# Designing a helical minibinder against a DUF721 domain

The surface this binder covers is a mostly helical stretch of a DUF721 domain-containing protein from Cytophagales, with greasy side chains running between charged ones and a short loop at one end. A 73-residue minibinder lies against it with two helices. All structures and binding outcomes here are computational predictions, not experimental measurements.

Target: MAGYNKKGSKRNAGISTLKDSIQEMFKEFKLDAKYKETELIKSWPELMGPMIAKRTTKVFIKDKKMFVKLNSAPLKRELSMSRSKILALFHQKFGEILIEDIVFL

Starting binder: SLEAQKAYLKKKIKRAASLIKEAQKEIKKVKNTDPAEFRELKSMLKRLKKIYRSYKQSYKNVVKEMKEEAANQ

The predicted pose of the binder on its target:
Amino acid sequence: MAGYNKKGSKRNAGISTLKDSIQEMFKEFKLDAKYKETELIKSWPELMGPMIAKRTTKVFIKDKKMFVKLNSAPLKRELSMSRSKILALFHQKFGEILIEDIVFL
Amino acid sequence: SLEAQKAYLKKKIKRAASLIKEAQKEIKKVKNTDPAEFRELKSMLKRLKKIYRSYKQSYKNVVKEMKEEAANQ
């Protein structure tokens, strides 16, 4: 934090300190977002109900997409048709866009 | 707790706002003297503004949950 340098170097030290502080906030936000992703995955069975949860074998998030593996082709087809509605439920519950798409596998 | 989440988010919002203001000042200083630094700071500012908006939305959601919880008492 210190301006250990003289006048000419103090400008560079100030910008470097600012960049470090901004990068720290980027890191903190990334951790906060990852924690929210974990909470979002945990919420899948609660939001979708026991019938869908029972047929769900895996849920994960990658590249702002939620991947949901189902062991029922009819259910996969039905949920795919409701993708926009399901996305809206997650966006409403968490108050920000943590995922941009849902992919049924 | 919701109260702890609210306090955390308020701190993050204040810090992000302060960093945005400082970044805007530094961008003005380098605008005509250091094009690479100008581009880097502009990119960081854009990302920082997105983070600021995200924390503000989370704060609104926590306040809404607190109001709903109080109304159910």

The target's hydrophobic strip includes L18, I22, M25, F26 and F29. Its K19, E24, E28, D32 and K36 offer polar partners, and its F94 leads into the loop. Each mutant is compared with the working design, the best so far, which is initially the starting binder. All swaps are in the binder.

## 1. E37R and Y55D

With E37R and Y55D, the binder is less likely to bind, by the model. Arginine gives up the salt bridge from binder E37 to target K19. On the same helix, binder Y55 rests against target F29 and hydrogen-bonds to target D32, whereas aspartate only grazes F29. Both swaps put a like charge near a former partner, so either could be responsible.

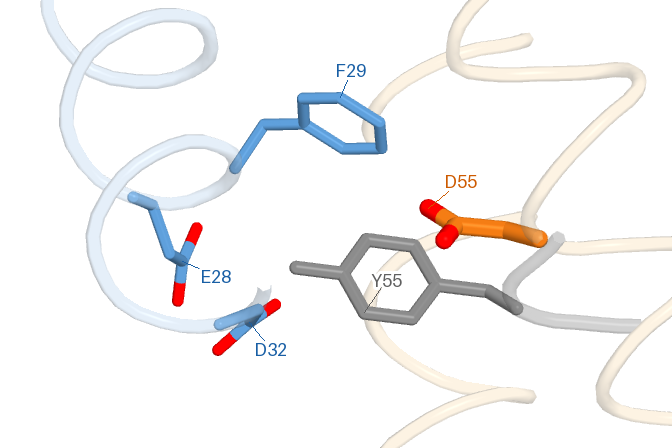
Y55D near target E28, F29 and D32, with the old side chain gray, the new one orange and target residues blue. Throughout, dashed lines are the polar contacts of just the one model drawn; only those that persist from model to model count as bonds in the text.

## 2. V30D and E40W

V30D with E40W leaves predicted binding about where it was. Binder position 30 hardly reaches the target. Tryptophan at 40 loses the salt bridge to target K19 but lies against K19 and I22, so added nonpolar contact may offset the lost charge pair. Neither swap is kept.

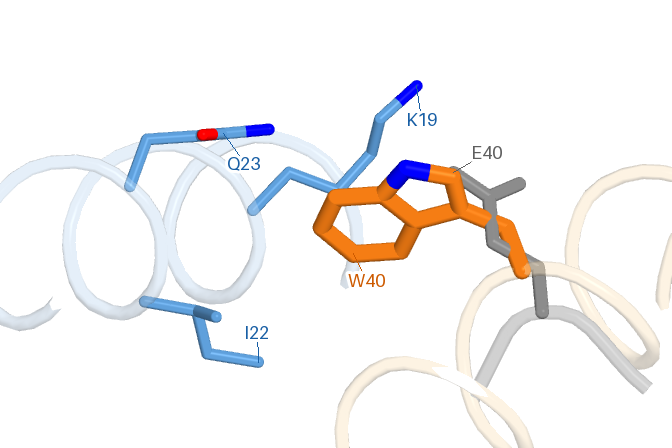
E40W beside target K19, I22 and Q23.

## 3. E22R, M44D and S58N

The model sees no real change from E22R, M44D and S58N. Binder residue 22 touches target L18 with either charge. Aspartate at 44 keeps target I22 and F26 but loses K19 and Q23, and asparagine at 58 drops the hydrogen bond to target K36. Those lost contacts appear dispensable here, and the working design stays.

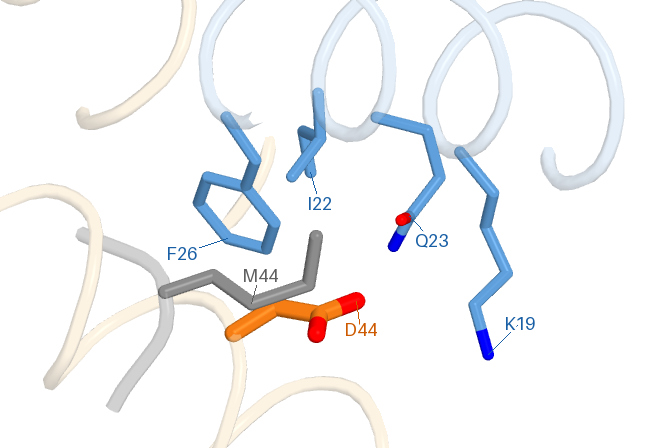
M44D among target K19, I22, Q23 and F26.

## 4. K12L and L19Y

Combining K12L and L19Y neither boosts nor diminishes predicted binding. Leucine at 12 trades a salt bridge with target E28 for contact with target M25, while binder Y8 picks up a hydrogen bond to E28. Tyrosine at 19 covers target S21, I22 and M25 just as leucine does, suggesting room for a larger side chain. The pair is not carried forward.

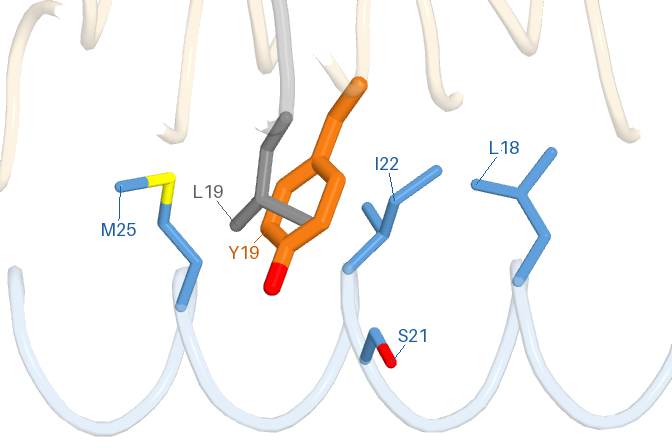
L19Y against target L18, S21, I22 and M25.

## 5. R15K and M44E

R15K plus M44E is about as likely to bind as the working design, by the model, and is set aside. Lysine at 15 retains target E24 and M25 and adds a salt bridge to E28. Glutamate at 44 touches target I22 and F26 and hydrogen-bonds to Q23. Extra polar links do not automatically improve a design.

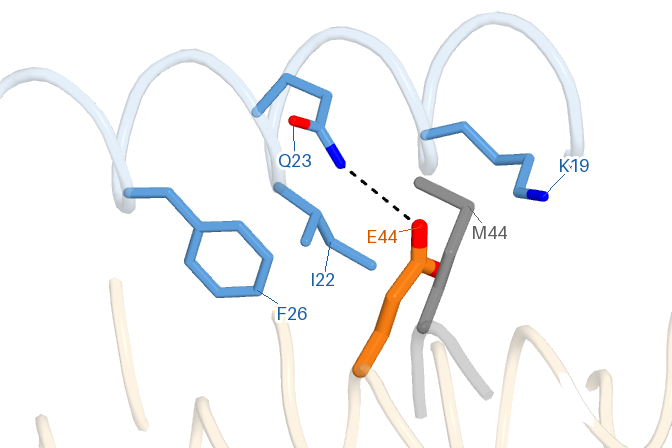
M44E with target K19, I22, Q23 and F26.

## 6. R15Q and N61H

R15Q and N61H together are predicted to stabilize the complex. Glutamine at 15 gives up the salt bridge to target E24 and only brushes M25 and E28. On helix 2, binder N61 hydrogen-bonds to the backbone of target F94 and G95; histidine instead lays its ring against them, and binder Q57 gains contact with target I97. A better fit at the loop is a plausible cause, though the swaps are not separated. Both enter the working design.

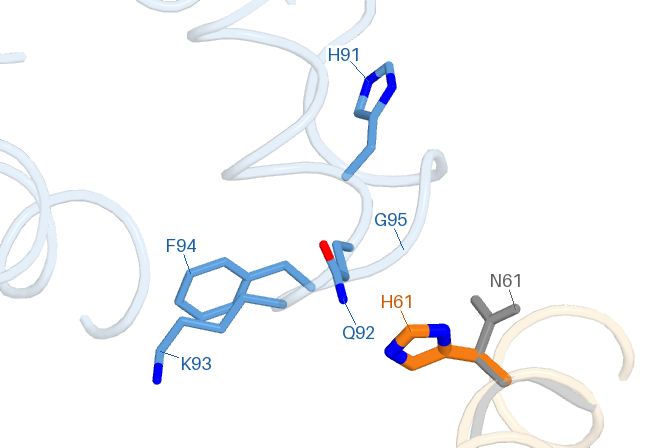
N61H near target H91, Q92, K93, F94 and G95, with the old binder laid onto the new pose.

## 7. K21P and A23K

K21P with A23K is predicted to diminish binding sharply, and the model cannot place the binder reliably. Binder K21 has no lasting target contact, but proline there could disrupt helix 1. Binder A23 sits just within reach of target L18 and I22, where a long, charged lysine may not fit. Both explanations remain guesses.

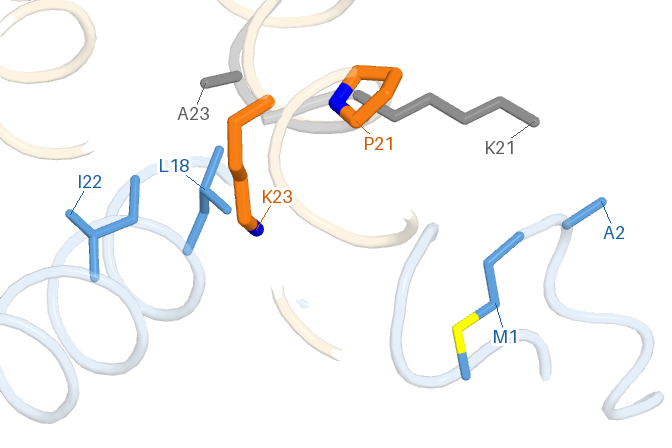
A23K and K21P with target M1, A2, L18 and I22, the mutant laid onto the earlier design's pose.

## 8. Q15Y, A16F and E65Y

Q15Y, A16F and E65Y make the binder less likely to bind, by the model. The rings at 15 and 16 both touch target M25, and tyrosine at 65 reaches target H91. Meanwhile binder L48 and I51 lose M25, and binder H61 loses target F94. The added bulk may displace existing contacts, although no single swap can be blamed.

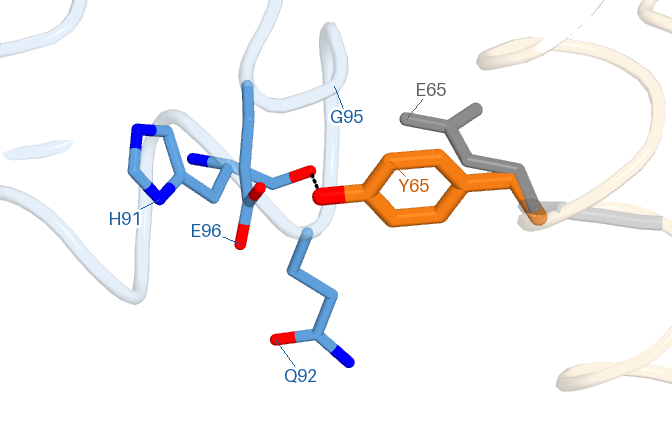
E65Y near target H91, Q92, G95 and E96, with the old binder laid onto the new pose.

## 9. A16L and E37D

Predicted binding holds steady with A16L and E37D, and neither is adopted. The shorter acid at 37 still forms a salt bridge with target K19. Leucine at 16 touches target M25, which binder L48 and I51 again lose, so that loss alone probably does not explain mutant 8.

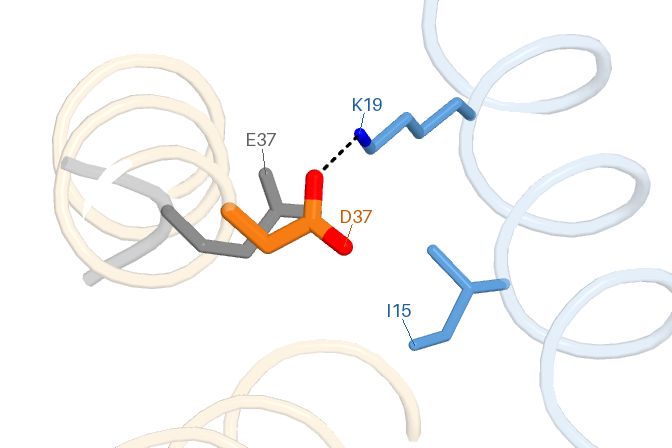
E37D beside target I15 and K19.

## 10. S18Q and L19I

S18Q and L19I have no clear effect on the predicted stability of the complex. Binder position 18 makes no consistent target contact as either residue. Isoleucine at 19 preserves the contacts with target S21, I22 and M25, as a similar hydrophobe might, though a few neighboring contacts slip. The working design is unchanged.

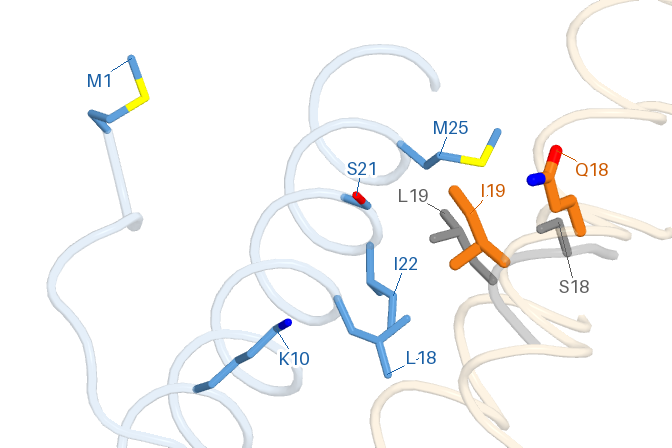
L19I and S18Q with target M1, K10, L18, S21, I22 and M25.

## 11. E22N, Y55E and H61R

The trio E22N, Y55E and H61R is predicted to destabilize the complex. Asparagine at 22 keeps target L18. Glutamate at 55 loses the hydrogen bond to target D32 and scarcely meets F29. Arginine at 61 shifts from target F94 toward E96, and binder Q57 loses target I97. This echoes mutant 1 in putting an acid at 55, but the changes at the loop could matter too.

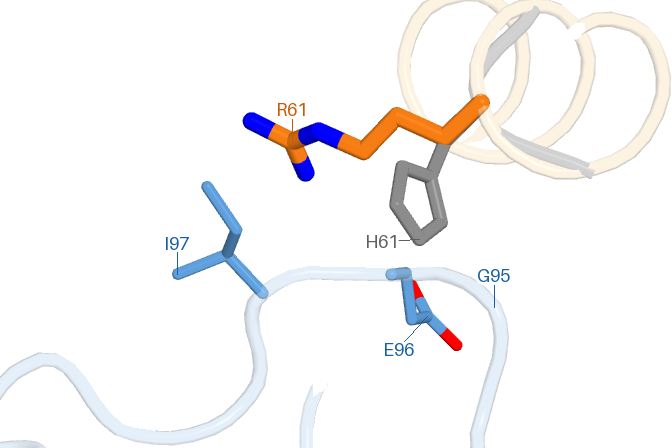
H61R near target G95, E96 and I97, with the old binder laid onto the new pose.

## 12. K12Y, K14R and L48P

With K12Y, K14R and L48P, the binder is far less likely to bind, by the model, and no dependable pose emerges. Proline is the main suspect: it lacks the backbone NH that a helix needs, and it replaces a leucine seated against target I22 and M25. The mutant also removes binder K12, the partner of target E28, while position 14 has no regular target contact to lose.

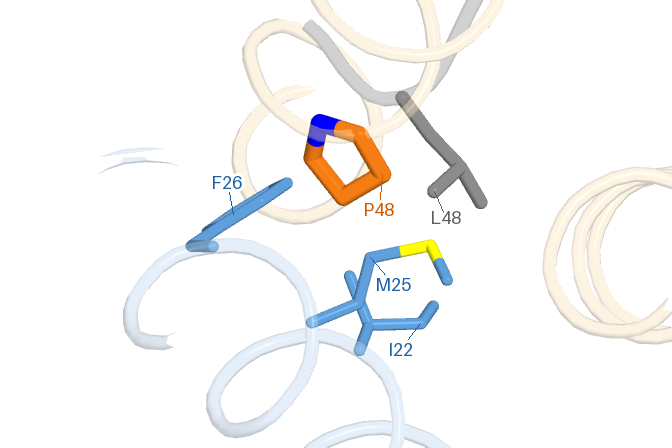
L48P with target I22, M25 and F26, the mutant laid onto the earlier design's pose.

## 13. A16N and E26Q

A16N and E26Q leave predicted binding essentially unchanged and are dropped. Asparagine at 16 makes only faint contact with target M25. Glutamine at 26 lies against target L18 as glutamate does, so this contact seems not to need the charge.

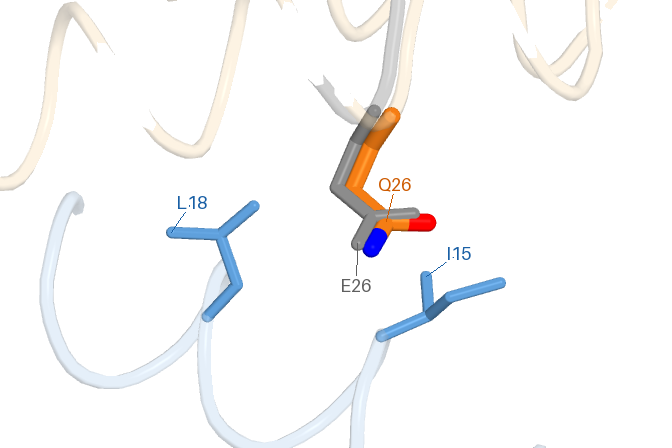
E26Q beside target I15 and L18.

## 14. K12D and L48V

K12D paired with L48V is predicted to diminish binding. Valine at 48 still touches target I22 and M25 and adds F26. Aspartate at 12 loses the salt bridge to target E28, and binder Y8 loses its hold on target D32. Since mutant 4 tolerates leucine at 12, repulsion from this acidic patch is a better guess than the missing bridge alone. Valine's weaker helix preference may also contribute.

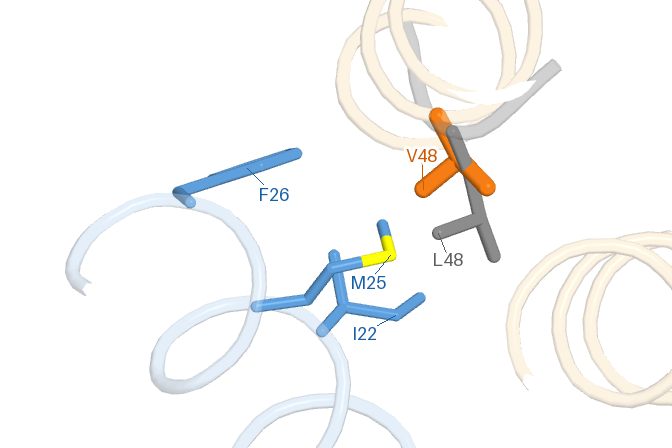
L48V against target I22, M25 and F26.

## 15. K14F, L41R and R47E

The modelled complex is about equally stable with K14F, L41R and R47E, so none is retained. Binder position 14 stays off the interface, and 47 touches target F26 with either charge. Arginine at 41 reaches target I15 but brings positive charge close to target K19. The contacts do not show why that is tolerated.

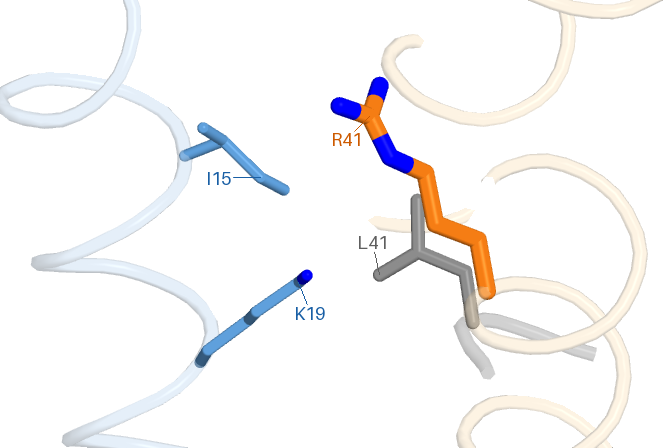
L41R near target I15 and K19.

## 16. S54T, S58Y and H61F

S54T, S58Y and H61F are predicted to boost binding. Threonine at 54 keeps target F29. Tyrosine at 58 exchanges a hydrogen bond to target K36 for packing against K36 and I97, and phenylalanine at 61 covers target F94 and G95. Binder Q5 gains hydrogen bonds to target K36 and E39, and binder Y55 settles against target D32. Burying more nonpolar surface at this end probably helps, but the credit belongs to the set. All three join the working design.

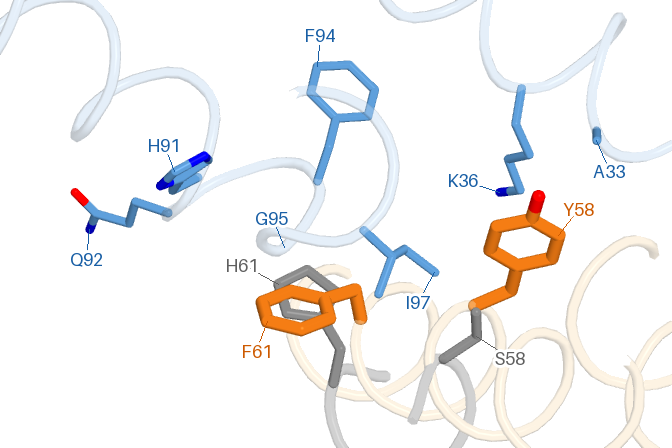
H61F and S58Y with target A33, K36, H91, Q92, F94, G95 and I97.

## 17. Q5E and Y58S

Q5E with Y58S is predicted to destabilize the complex. Glutamate at 5 forms a salt bridge with target K36 but loses the hydrogen bond to E39. Serine at 58 leaves K36 and hardly reaches target I97, and binder K64 and E65 lose their links to target Q92 and K93. This fits a useful role for the tyrosine, though Q5E may share the blame.

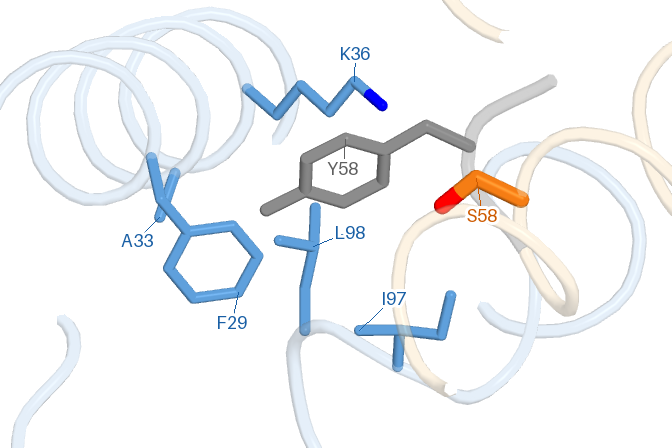
Y58S near target F29, A33, K36, I97 and L98.

## 18. A16H, A23M and R47Y

A16H, A23M and R47Y leave the binder much less likely to bind, by the model. The new side chains touch target M25, L18 and F26, respectively, while binder Q5 loses target E39, binder L19 loses target S21 and binder E26 loses target L18. These modest shifts do not explain so large a drop. Crowding is possible, since mutant 7 also enlarges residue 23 and mutant 8 also puts a ring at 16.

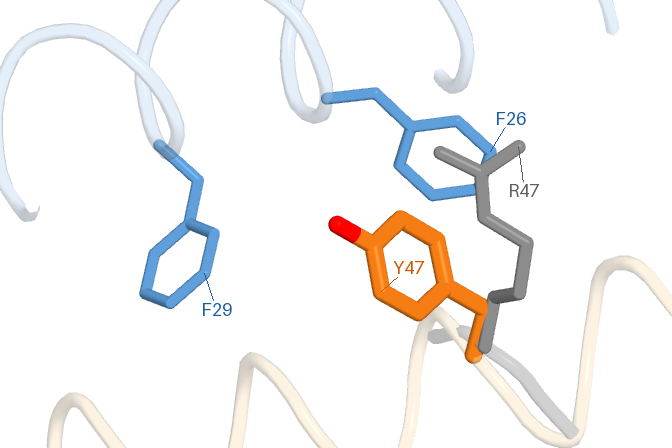
R47Y beside target F26 and F29.

## 19. L19A and L48R

L19A and L48R are predicted to destabilize the complex severely, leaving no trustworthy pose. In the working design, these leucines meet target I22 and M25 from opposite helices. Alanine would leave a gap and arginine would push charge into a greasy patch, and either might undo the interface.

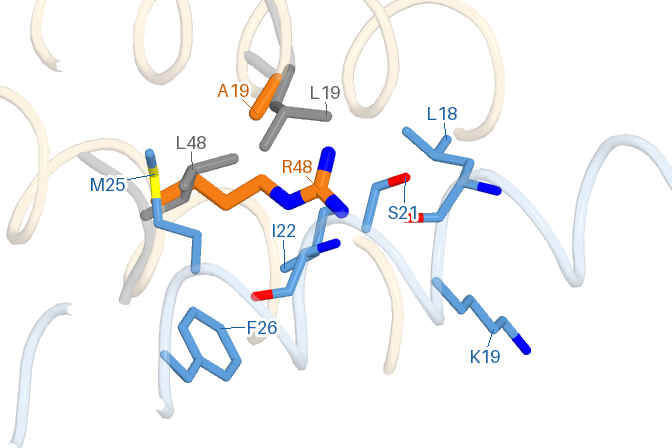
L48R and L19A with target L18, K19, S21, I22, M25 and F26, the mutant laid onto the earlier design's pose.

## The resulting design

The best design is mutant 16, which differs from the start by R15Q, S54T, S58Y and N61F. By the model, it is far more likely to bind than the starting binder, and its interface is predicted with confidence.

Final binder: SLEAQKAYLKKKIKQAASLIKEAQKEIKKVKNTDPAEFRELKSMLKRLKKIYRTYKQYYKFVVKEMKEEAANQ

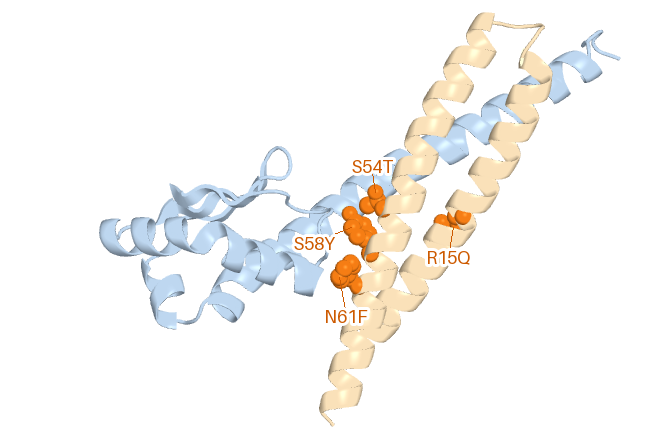
The final complex, with the target pale blue, the binder pale orange and side chains that differ from the start as orange spheres.

## What this target wants

The predictions favor a hydrophobic center, with binder L19, L48 and I51 covering target I22, M25, F26 and F29. Position 19 also accepts isoleucine or tyrosine. Farther along helix 2, they favor aromatic side chains: binder Y55 against target F29 and D32, Y58 against target K36 and I97, and F61 against target F94 and G95.

Around the edge, the favored design pairs binder Q5 with target K36 and E39, binder K12 with target E28, and binder E37 with target K19. Binder positions 22, 26, 40 and 44 tolerate changes of charge, and extra salt bridges bring no dependable predicted gain.

The model's results argue against helix prolines, acids at binder 12 or 55, rings at 16, larger residues at 23, and shrinking 19 while charging 48. Every mutant combines swaps, so each warning is an inference from the pattern.